Target, a nitroreductase domain-containing protein from Kibdelosporangium phytohabitans: MFAGQPVSMDQLATVLFYTFGPQGFIDGGMFGVQQGRVSPSAGGRHEVECYVAAHDVHGVPPGLYHYSPRQHALEALPGDVSRDTIAEVAYHRKPSYEGAFTIFTTAVARRLSWKYRHPRAYRLWMFDAGHYGQTYALTCTALGSSAFQTIAFTDSVVEQLLGVDPDEEFAVYLLSGGVRPGTADFCRSIPAHHRPV

Starting minibinder: HRIIKLDPELFKGFKSLELTSKMYLGADDDDDDAITVRSRMEAVKNEDGEDVVRITTIATLGDESMRMVSEFKIPN

This is the structural model for those sequences.
């Protein structure tokens, strides 16, 4: 799925910006959540946090980082997120660890309280998951990069690697990316991954 | 402690892109239990005349659908 080549820091920055960066929501559709513009927040998506395992990114030393949408920056963390470590948590699925980077997305439980109390909260969760995955895939496609996404991983091990309190913050999504092989399929029509959680 | 500043590439030469995906909710790949997600990414001007990348997503589960629109201001 990936060519095993480094990606540029600018490619990673673009993926992070258009997936997790500051954004406004204009229309919430059926649930009627938003009918006007919401100004971009300094923290990007209020309810989620983004962690990057850099494997082979030019200008970014290998390691674990937190993405700060407000600063548009990577903040180094002490965790060990080698390719072997990611392979273990993601059931040895090669796309999870073969790329130039792996992204873990978490949800912060306190910031999601309104979604938990809504009568159709499960639909809001599913819509959010679909939107993140599609935005990631669209951005990678625009860059000519390959994209992989999954919910198939061991949540508690990921949360331990990230150093987060699972009562307050829990793992939702694993994304990975890297240079597209010349003849390999890319995500223009790739279905979202279908692992039960 | 250690911070690496980033600088995103602009999509100014980008016109539009569409993607359709399915997300399966159950243990099998049953289309009746799948969310179909169709998304469009466009470089357009918003109502204030600002250059933005607009992402429109329609997620469908059975006979119900949700529409979500996000906009990202293109950095200078």
């Amino acid at each position: 799925m990936f060519a095993g080549q480094p990606v540029s820091m600018d490619q990673l920055a673009t993926v992070l910006f258009y997936t997790f960066g500051p954004q406004g929501f204009i229309d919430g559709g059926m649930f009627g959540v938003q009918q006007g513009r919401v100004s971009p927040s300094a923290g990007g998506r209020h309810e989620v946090e983004c962690y990057v395992a850099a494997h082979d990114v030019h200008g970014v030393p290998p390691g674990l980082y937190h993405y700060s949408p407000r600063q548009h920056a990577l903040e180094a963390l002490p965790g060990d997120v080698s390719r072997d470590t990611i392979a273990e948590v993601a059931y040895h699925r090669k796309p999870s660890y073969e790329g130039a980077f792996t992204i873990f997305t978490t949800a912060v439980a306190r910031r999601l309280s309104w979604k938990y109390r809504h009568p159709r909260a499960y639909r809001l969760w599913m819509f959010d998951a679909g939107h993140y995955g599609q935005t990631y895939a669209l951005t990678c496609t625009a860059l000519g990069s390959s994209a992989f996404q999954t919910i198939a991983f061991t949540d508690s091990v990921v949360e331990q690697l990230l150093g987060v309190d699972p009562d307050e913050e829990f793992a939702v999504y694993l994304l990975s990316g890297g240079v597209r092989p010349g003849t390999a399929d890319f995500c223009r029509s790739i279905p979202a991954h279908h692992r039960p959680v | 402690h250690r911070i690496i500043k980033l600088d995103p590439e602009l999509f100014k030469g980008f016109k539009s892109l569409e993607l359709t995906s399915k997300m399966y909710l159950g243990a099998d790949d049953d289309d009746d239990d799948a969310i179909t997600v169709r998304s469009r990414m466009e470089a357009v001007k918003n109502e204030d005349g600002e250059d933005v990348v607009r992402i429109t997503t329609i997620a469908t589960l059975g006979d119900e659908s949700m529409r979500m629109v996000s906009e990202f201001k293109i950095p200078n």

Every structure and binding effect described here is a computational prediction, not a measurement.

## Mutant 1

Does Glu9→Ala/Thr57→Val/Phe72→His give the target a stronger partner than the starting design, our first baseline?

Result: No, a predicted equivalent, so the baseline stays. Ala9 removes a negative charge near target Asp10, and the binder's new His72 hydrogen-bonds to the target backbone at Phe17, Tyr18 and Pro22. Val57, however, loses threonine's hydrogen bond to target His131. Gains and losses may cancel.

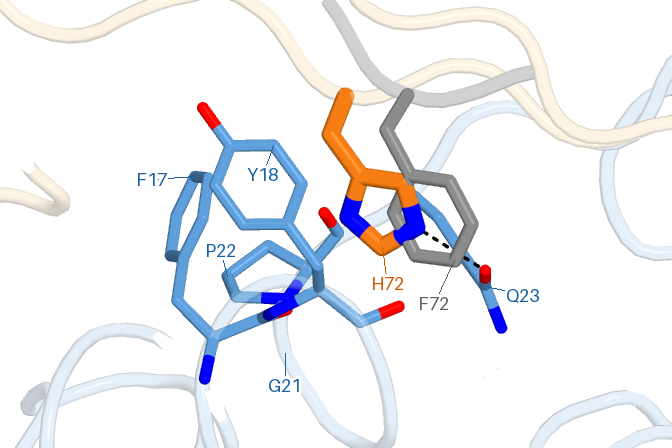
Phe72→His, with the old side chain gray, the new one orange, and target residues including Phe17 and Tyr18 blue. These views use one predicted model apiece and draw its polar contacts as dashes; a bond that most other predictions lack is treated as absent in the text.

## Mutant 2

How would binding shift if the binder took on Asp29→His?

Result: It is not expected to shift, and the change is dropped. Neither side chain at this loop position makes lasting contact with the target.

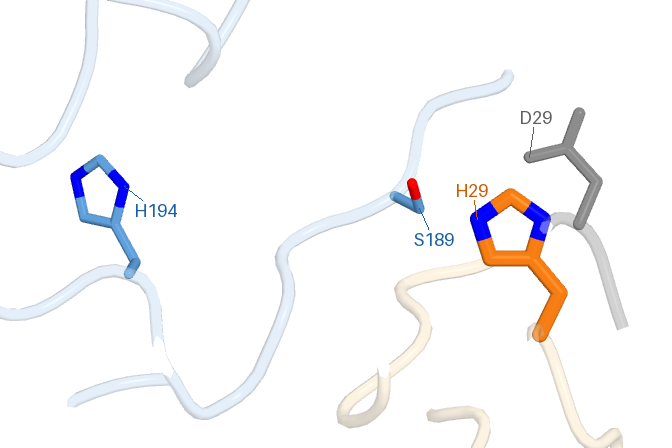
Asp29→His, with target Ser189 and His194.

## Mutant 3

Is Ala59→Leu/Phe72→His an improvement over the baseline?

Result: Yes, a predicted improvement, and the new baseline. On the binder's fourth strand, Leu59 keeps alanine's contact with target Phe127 and also reaches Gly130, plausibly filling space against that helix. Binder His72 gives up touching target Gly21 and Pro22 but hydrogen-bonds to the Tyr18 backbone. Neither change is tested alone, so the credit belongs to the pair.

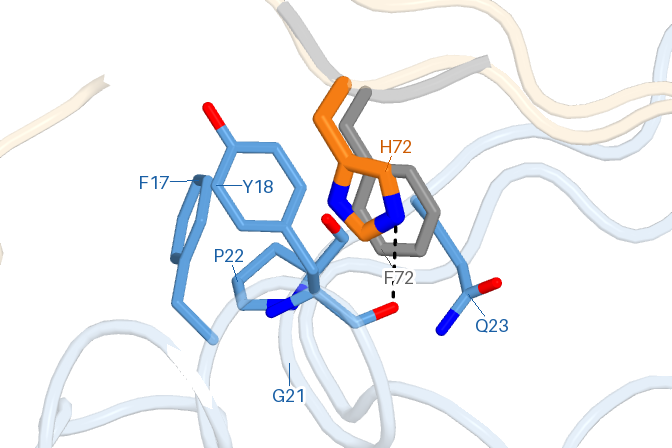
Phe72→His, with target Phe17, Tyr18 and Gln23.

## Mutant 4

Does Ser39→Gln/Ser65→Leu make this a weaker binder?

Result: Yes, far weaker by prediction, and both changes are discarded. Binder Ser39, on the third strand, hydrogen-bonds to target Gln134, while Ser65 has no stable partner. Glutamine may be too bulky here, but the mutant cannot be placed reliably on the target, leaving the cause uncertain.

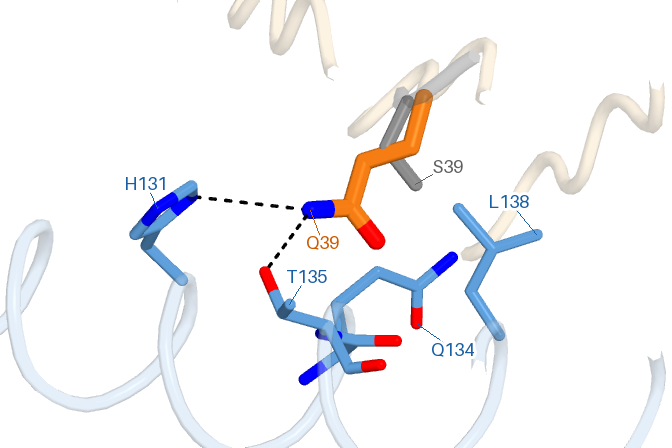
Ser39→Gln, with target His131, Gln134, Thr135 and Leu138.

## Mutant 5

Could you check whether Met68→Phe gives the target a stronger partner?

Result: No, a weaker one in the model, so the baseline holds. The ring, on the binder's fifth strand, adds target Phe127 to methionine's contacts with Asp128 and His131. Yet binder Ile55 loses contact with His131, and Thr57 and Ser70 lose their hydrogen bonds to it. In these surroundings, the rigid ring may disturb its neighbours.

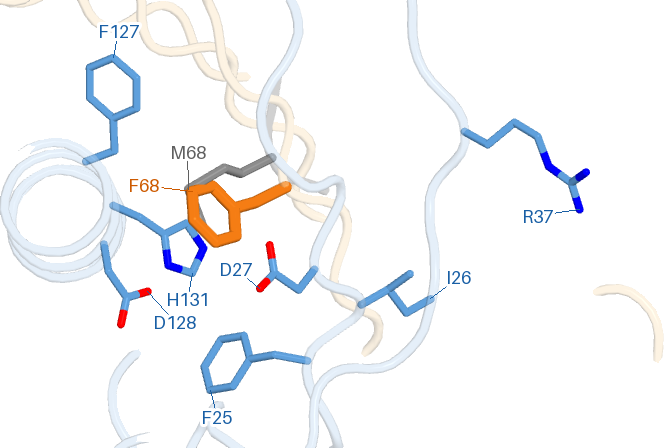
Met68→Phe, with target Phe127, Asp128 and His131.

## Mutant 6

How would binding shift with Thr20→Asp/Val69→Gln?

Result: It is predicted to weaken, and neither change is kept. Gln69 preserves valine's backbone hydrogen bond and packing with target Ile26. Asp20 loses threonine's contact with target Val197 and only grazes Gln134. That loss may matter, as may replacing two branched residues that suit strands.

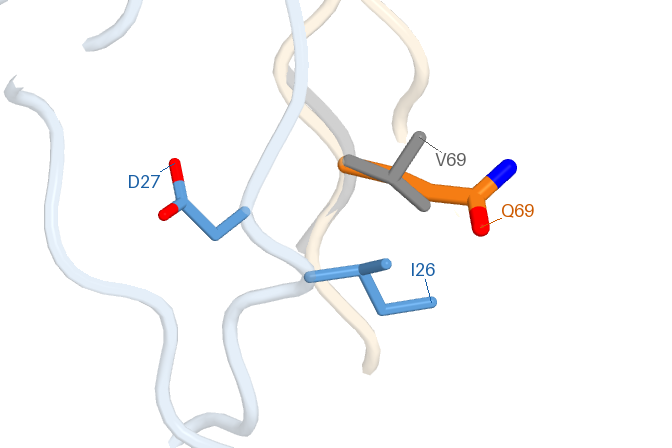
Val69→Gln, with target Ile26 and Asp27.

## Mutant 7

Is Lys5→Arg/Met23→Ile/Leu61→Asn an improvement over the baseline?

Result: No, a predicted step backward, so it is set aside. Arg5 skims the target as lysine does. Ile23 meets target His194 instead of Gly130, and polar Asn61 loses leucine's contact with target Phe127. Thinner nonpolar cover over that helix is a plausible cause.

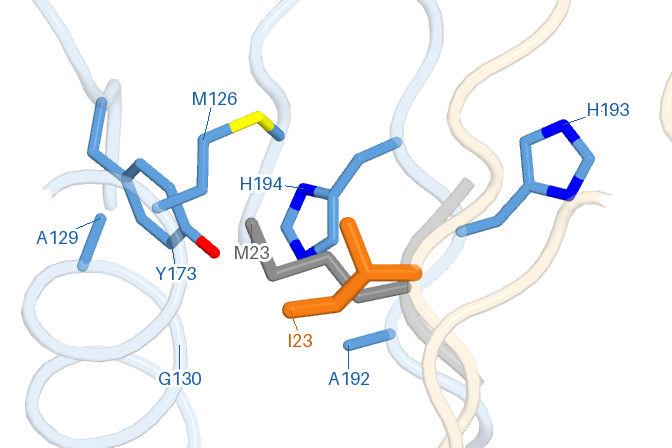
Met23→Ile, with target Met126, Gly130 and His194.

## Mutant 8

Can you tell whether Tyr24→Val makes this a weaker binder?

Result: Yes, it is computed to be weaker, so Tyr24 stays. This second-strand tyrosine lies against target Arg195 and hydrogen-bonds to it. Valine, short and lacking a hydroxyl, does neither and merely brushes target Ile151, which likely explains the decline.

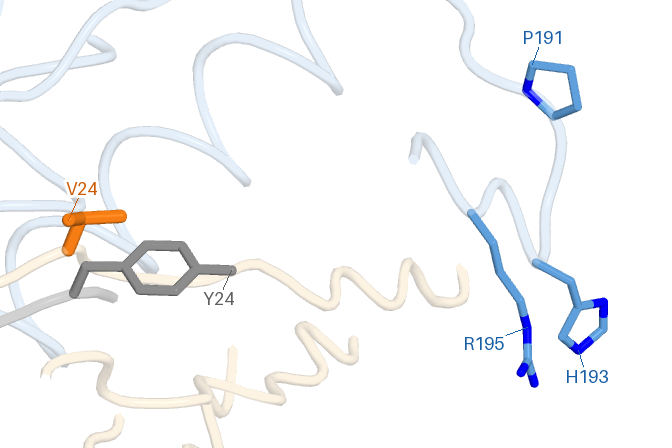
Tyr24→Val, with target Pro191, His193 and Arg195.

## Mutant 9

Does Val37→Met/Ser39→Gly/Met68→Phe give the target a stronger partner?

Result: Yes, a stronger one by prediction, and it becomes the baseline. Met37 keeps valine's contact with target Gln134, adds a backbone hydrogen bond to it and reaches Gly130. Gly39 gives up serine's bond to Gln134, while Phe68 retains target His131 but leaves Asp128. The binder also shifts, bringing its Met23 against target Tyr173. Since Met68→Phe alone is unfavorable, the third-strand changes may allow a seating that accommodates the ring.

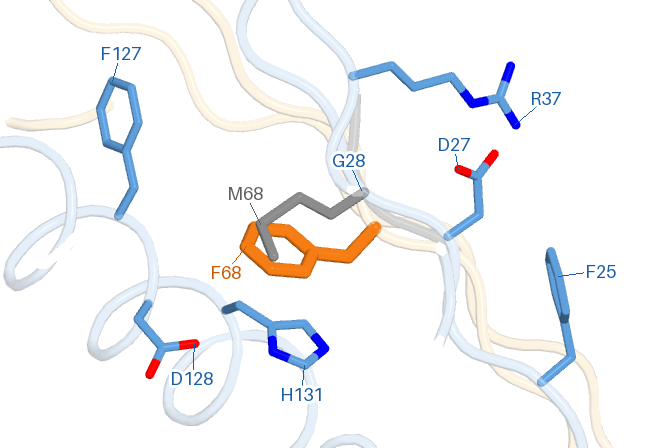
Met68→Phe, with target Phe25, Phe127 and His131.

## Mutant 10

How would binding shift if the binder took on Leu17→Phe?

Result: No shift is predicted, and Leu17 remains. Both side chains reach from the second strand to target Leu138, Thr141 and Ala142, so the extra bulk finds no new partner.

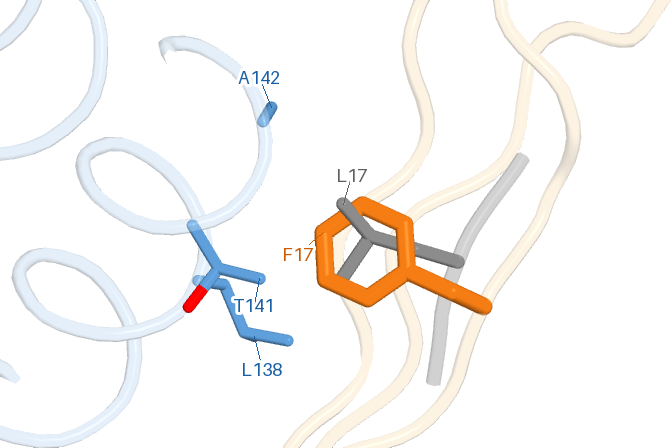
Leu17→Phe, with target Leu138, Thr141 and Ala142.

## Mutant 11

Is Val53→Ala an improvement over the baseline?

Result: No, it is modelled as on par and is not adopted. Alanine on the fourth strand still touches target Tyr18, suggesting that a small nonpolar group suffices.

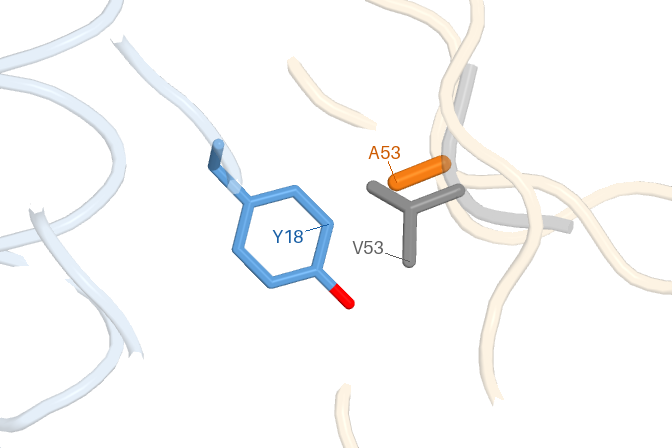
Val53→Ala, with target Tyr18.

## Mutant 12

Does Leu59→Arg make this a weaker binder?

Result: Yes, much weaker in the prediction, so Leu59 stays. Arginine gains a salt bridge to target Asp128 and a hydrogen bond to the Phe127 backbone, but loses contact with Gly130. Binder Glu64 also loses its salt bridge to target Arg123. Burying a charge where leucine fits probably costs more than the new bonds repay.

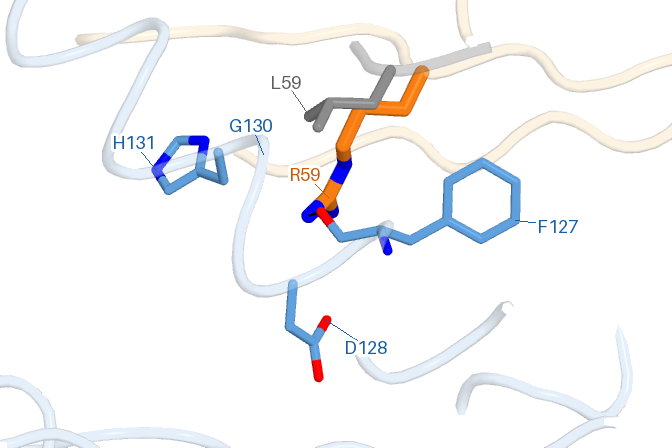
Leu59→Arg, with target Phe127, Asp128, Gly130 and His131.

## Mutant 13

Could you check whether Lys15→Phe gives the target a stronger partner?

Result: Yes, a predicted stronger partner, which is now the baseline. Neither residue at this second-strand position touches the target consistently, so direct contacts do not explain the gain. The nearby binder loop may settle better: its Pro8 and Glu9 gain contacts with target Ala13 and Thr14, and its Phe11 gains a backbone hydrogen bond to target Tyr18.

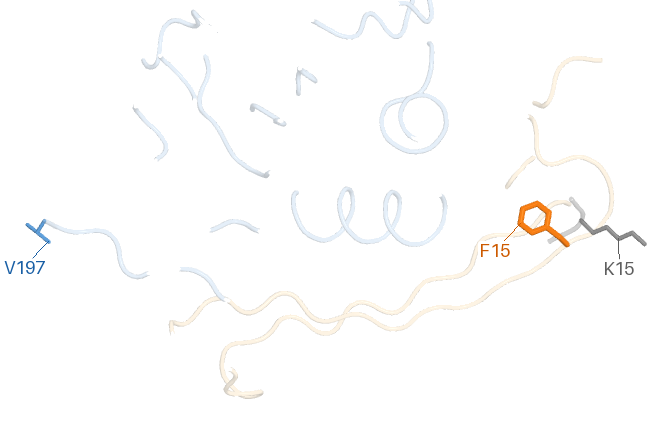
Lys15→Phe, with target Val197.

## Mutant 14

How would binding shift with Met23→Leu?

Result: It is expected to weaken, so Met23 is retained. From the second strand, methionine spans target Met126, Gly130 and Tyr173, whereas leucine reaches only Tyr173. Isoleucine in mutant 7 also loses Gly130, suggesting that this site suits a long, unbranched chain.

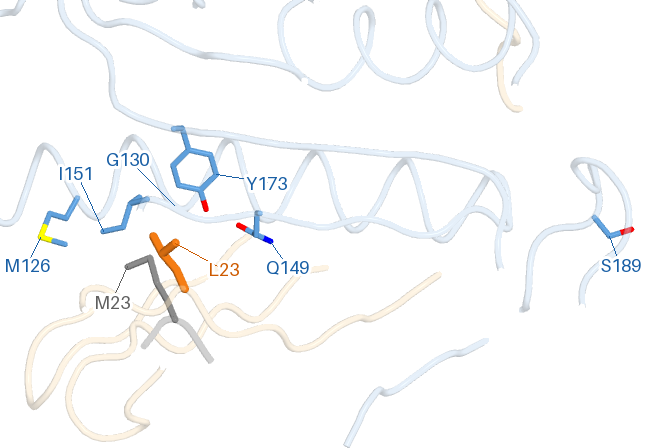
Met23→Leu, with target Met126, Gly130 and Tyr173.

## Mutant 15

Is Asp7→His/Leu19→Trp/Arg67→Phe an improvement over the baseline?

Result: No, it is predicted to be on par, and the baseline stands. Position 7 stays peripheral. Trp19 adds target Thr141 to leucine's contacts, and Phe67, unlike arginine, settles against target Asp27 through Gly29 and Phe31, with a backbone hydrogen bond to Gly29. More contact does not necessarily mean better predicted binding.

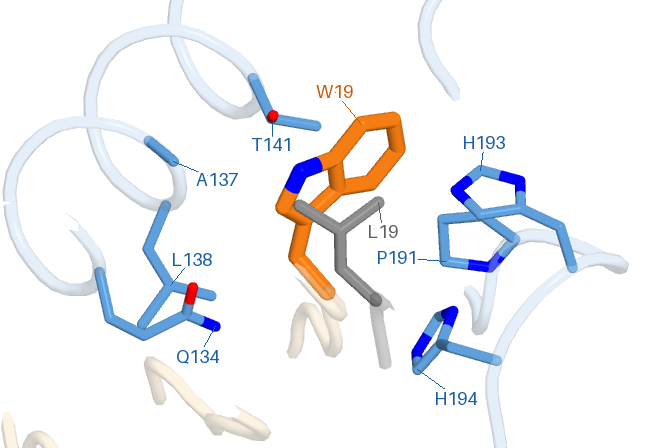
Leu19→Trp, with target Gln134, Ala137, Leu138 and Thr141.

## Mutant 16

Can you tell whether Leu17→Val/Thr57→Val makes this a weaker binder?

Result: Not weaker, just equivalent in the model, and neither change is kept. Val17 loses target Leu138 but holds Thr141 and Ala142. Val57 touches target His131 and Gln134 as the similarly shaped threonine does, so the hydroxyl appears dispensable.

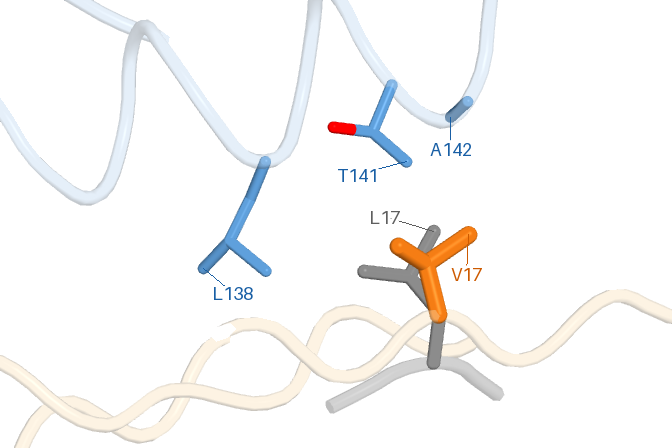
Leu17→Val, with target Leu138, Thr141 and Ala142.

## Mutant 17

Does Ser21→Asn give the target a stronger partner?

Result: No, a computed equivalent, so Ser21 remains. Both small polar side chains hydrogen-bond from the second strand to target Gln134, apparently doing the same job.

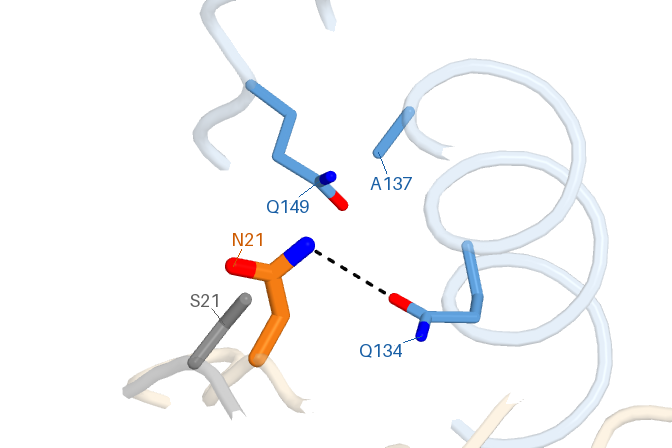
Ser21→Asn, with target Gln134, Ala137 and Gln149.

## What the predictions favor

The best design carries Lys15→Phe/Val37→Met/Ser39→Gly/Ala59→Leu/Met68→Phe/Phe72→His, from mutants 3, 9 and 13. It is predicted to bind far better than the start, with a confidently modelled interface.

Final design: HRIIKLDPELFKGFFSLELTSKMYLGADDDDDDAITMRGRMEAVKNEDGEDVVRITTILTLGDESMRFVSEHKIPN

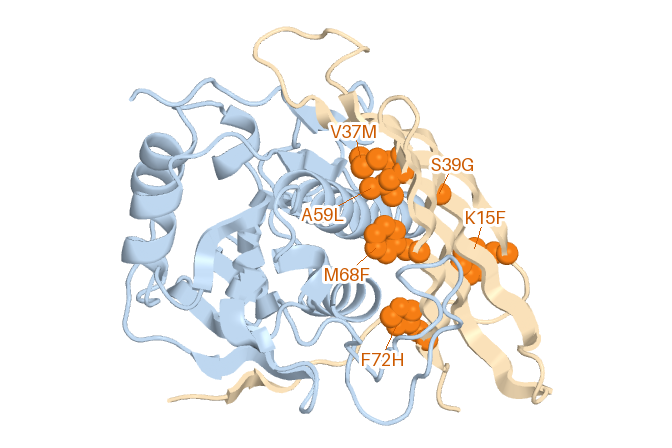
The final complex, with the target pale blue, the binder pale orange and side chains that differ from the start as orange spheres.

The predictions favor a largely nonpolar sheet covering the target helix from Met126 to Ala142. On the binder, that means flexible methionine at 23, leucine at 59 and probably 61, and Met37, Gly39 and Phe68 taken together. Positions 17, 19 and 53 appear to tolerate nonpolar side chains of different sizes.

Polar contacts complete this surface: a small hydrogen-bonding residue at binder position 21 meets target Gln134, binder Glu64 pairs with target Arg123, and binder His72 bonds to the backbone of target Tyr18. Binder Arg2, Ile4 and Leu6, never varied, pair through their backbones with the target strand from His72 to Ala76. Tyrosine at binder position 24 and phenylalanine at 15 are also favored, the latter probably indirectly.

The predictions argue against arginine at binder position 59, branched residues at 23, valine at 24, and Phe68 without its accompanying changes. Glutamine at 39 and asparagine at 61 are suspect too, although each is tested only in combination.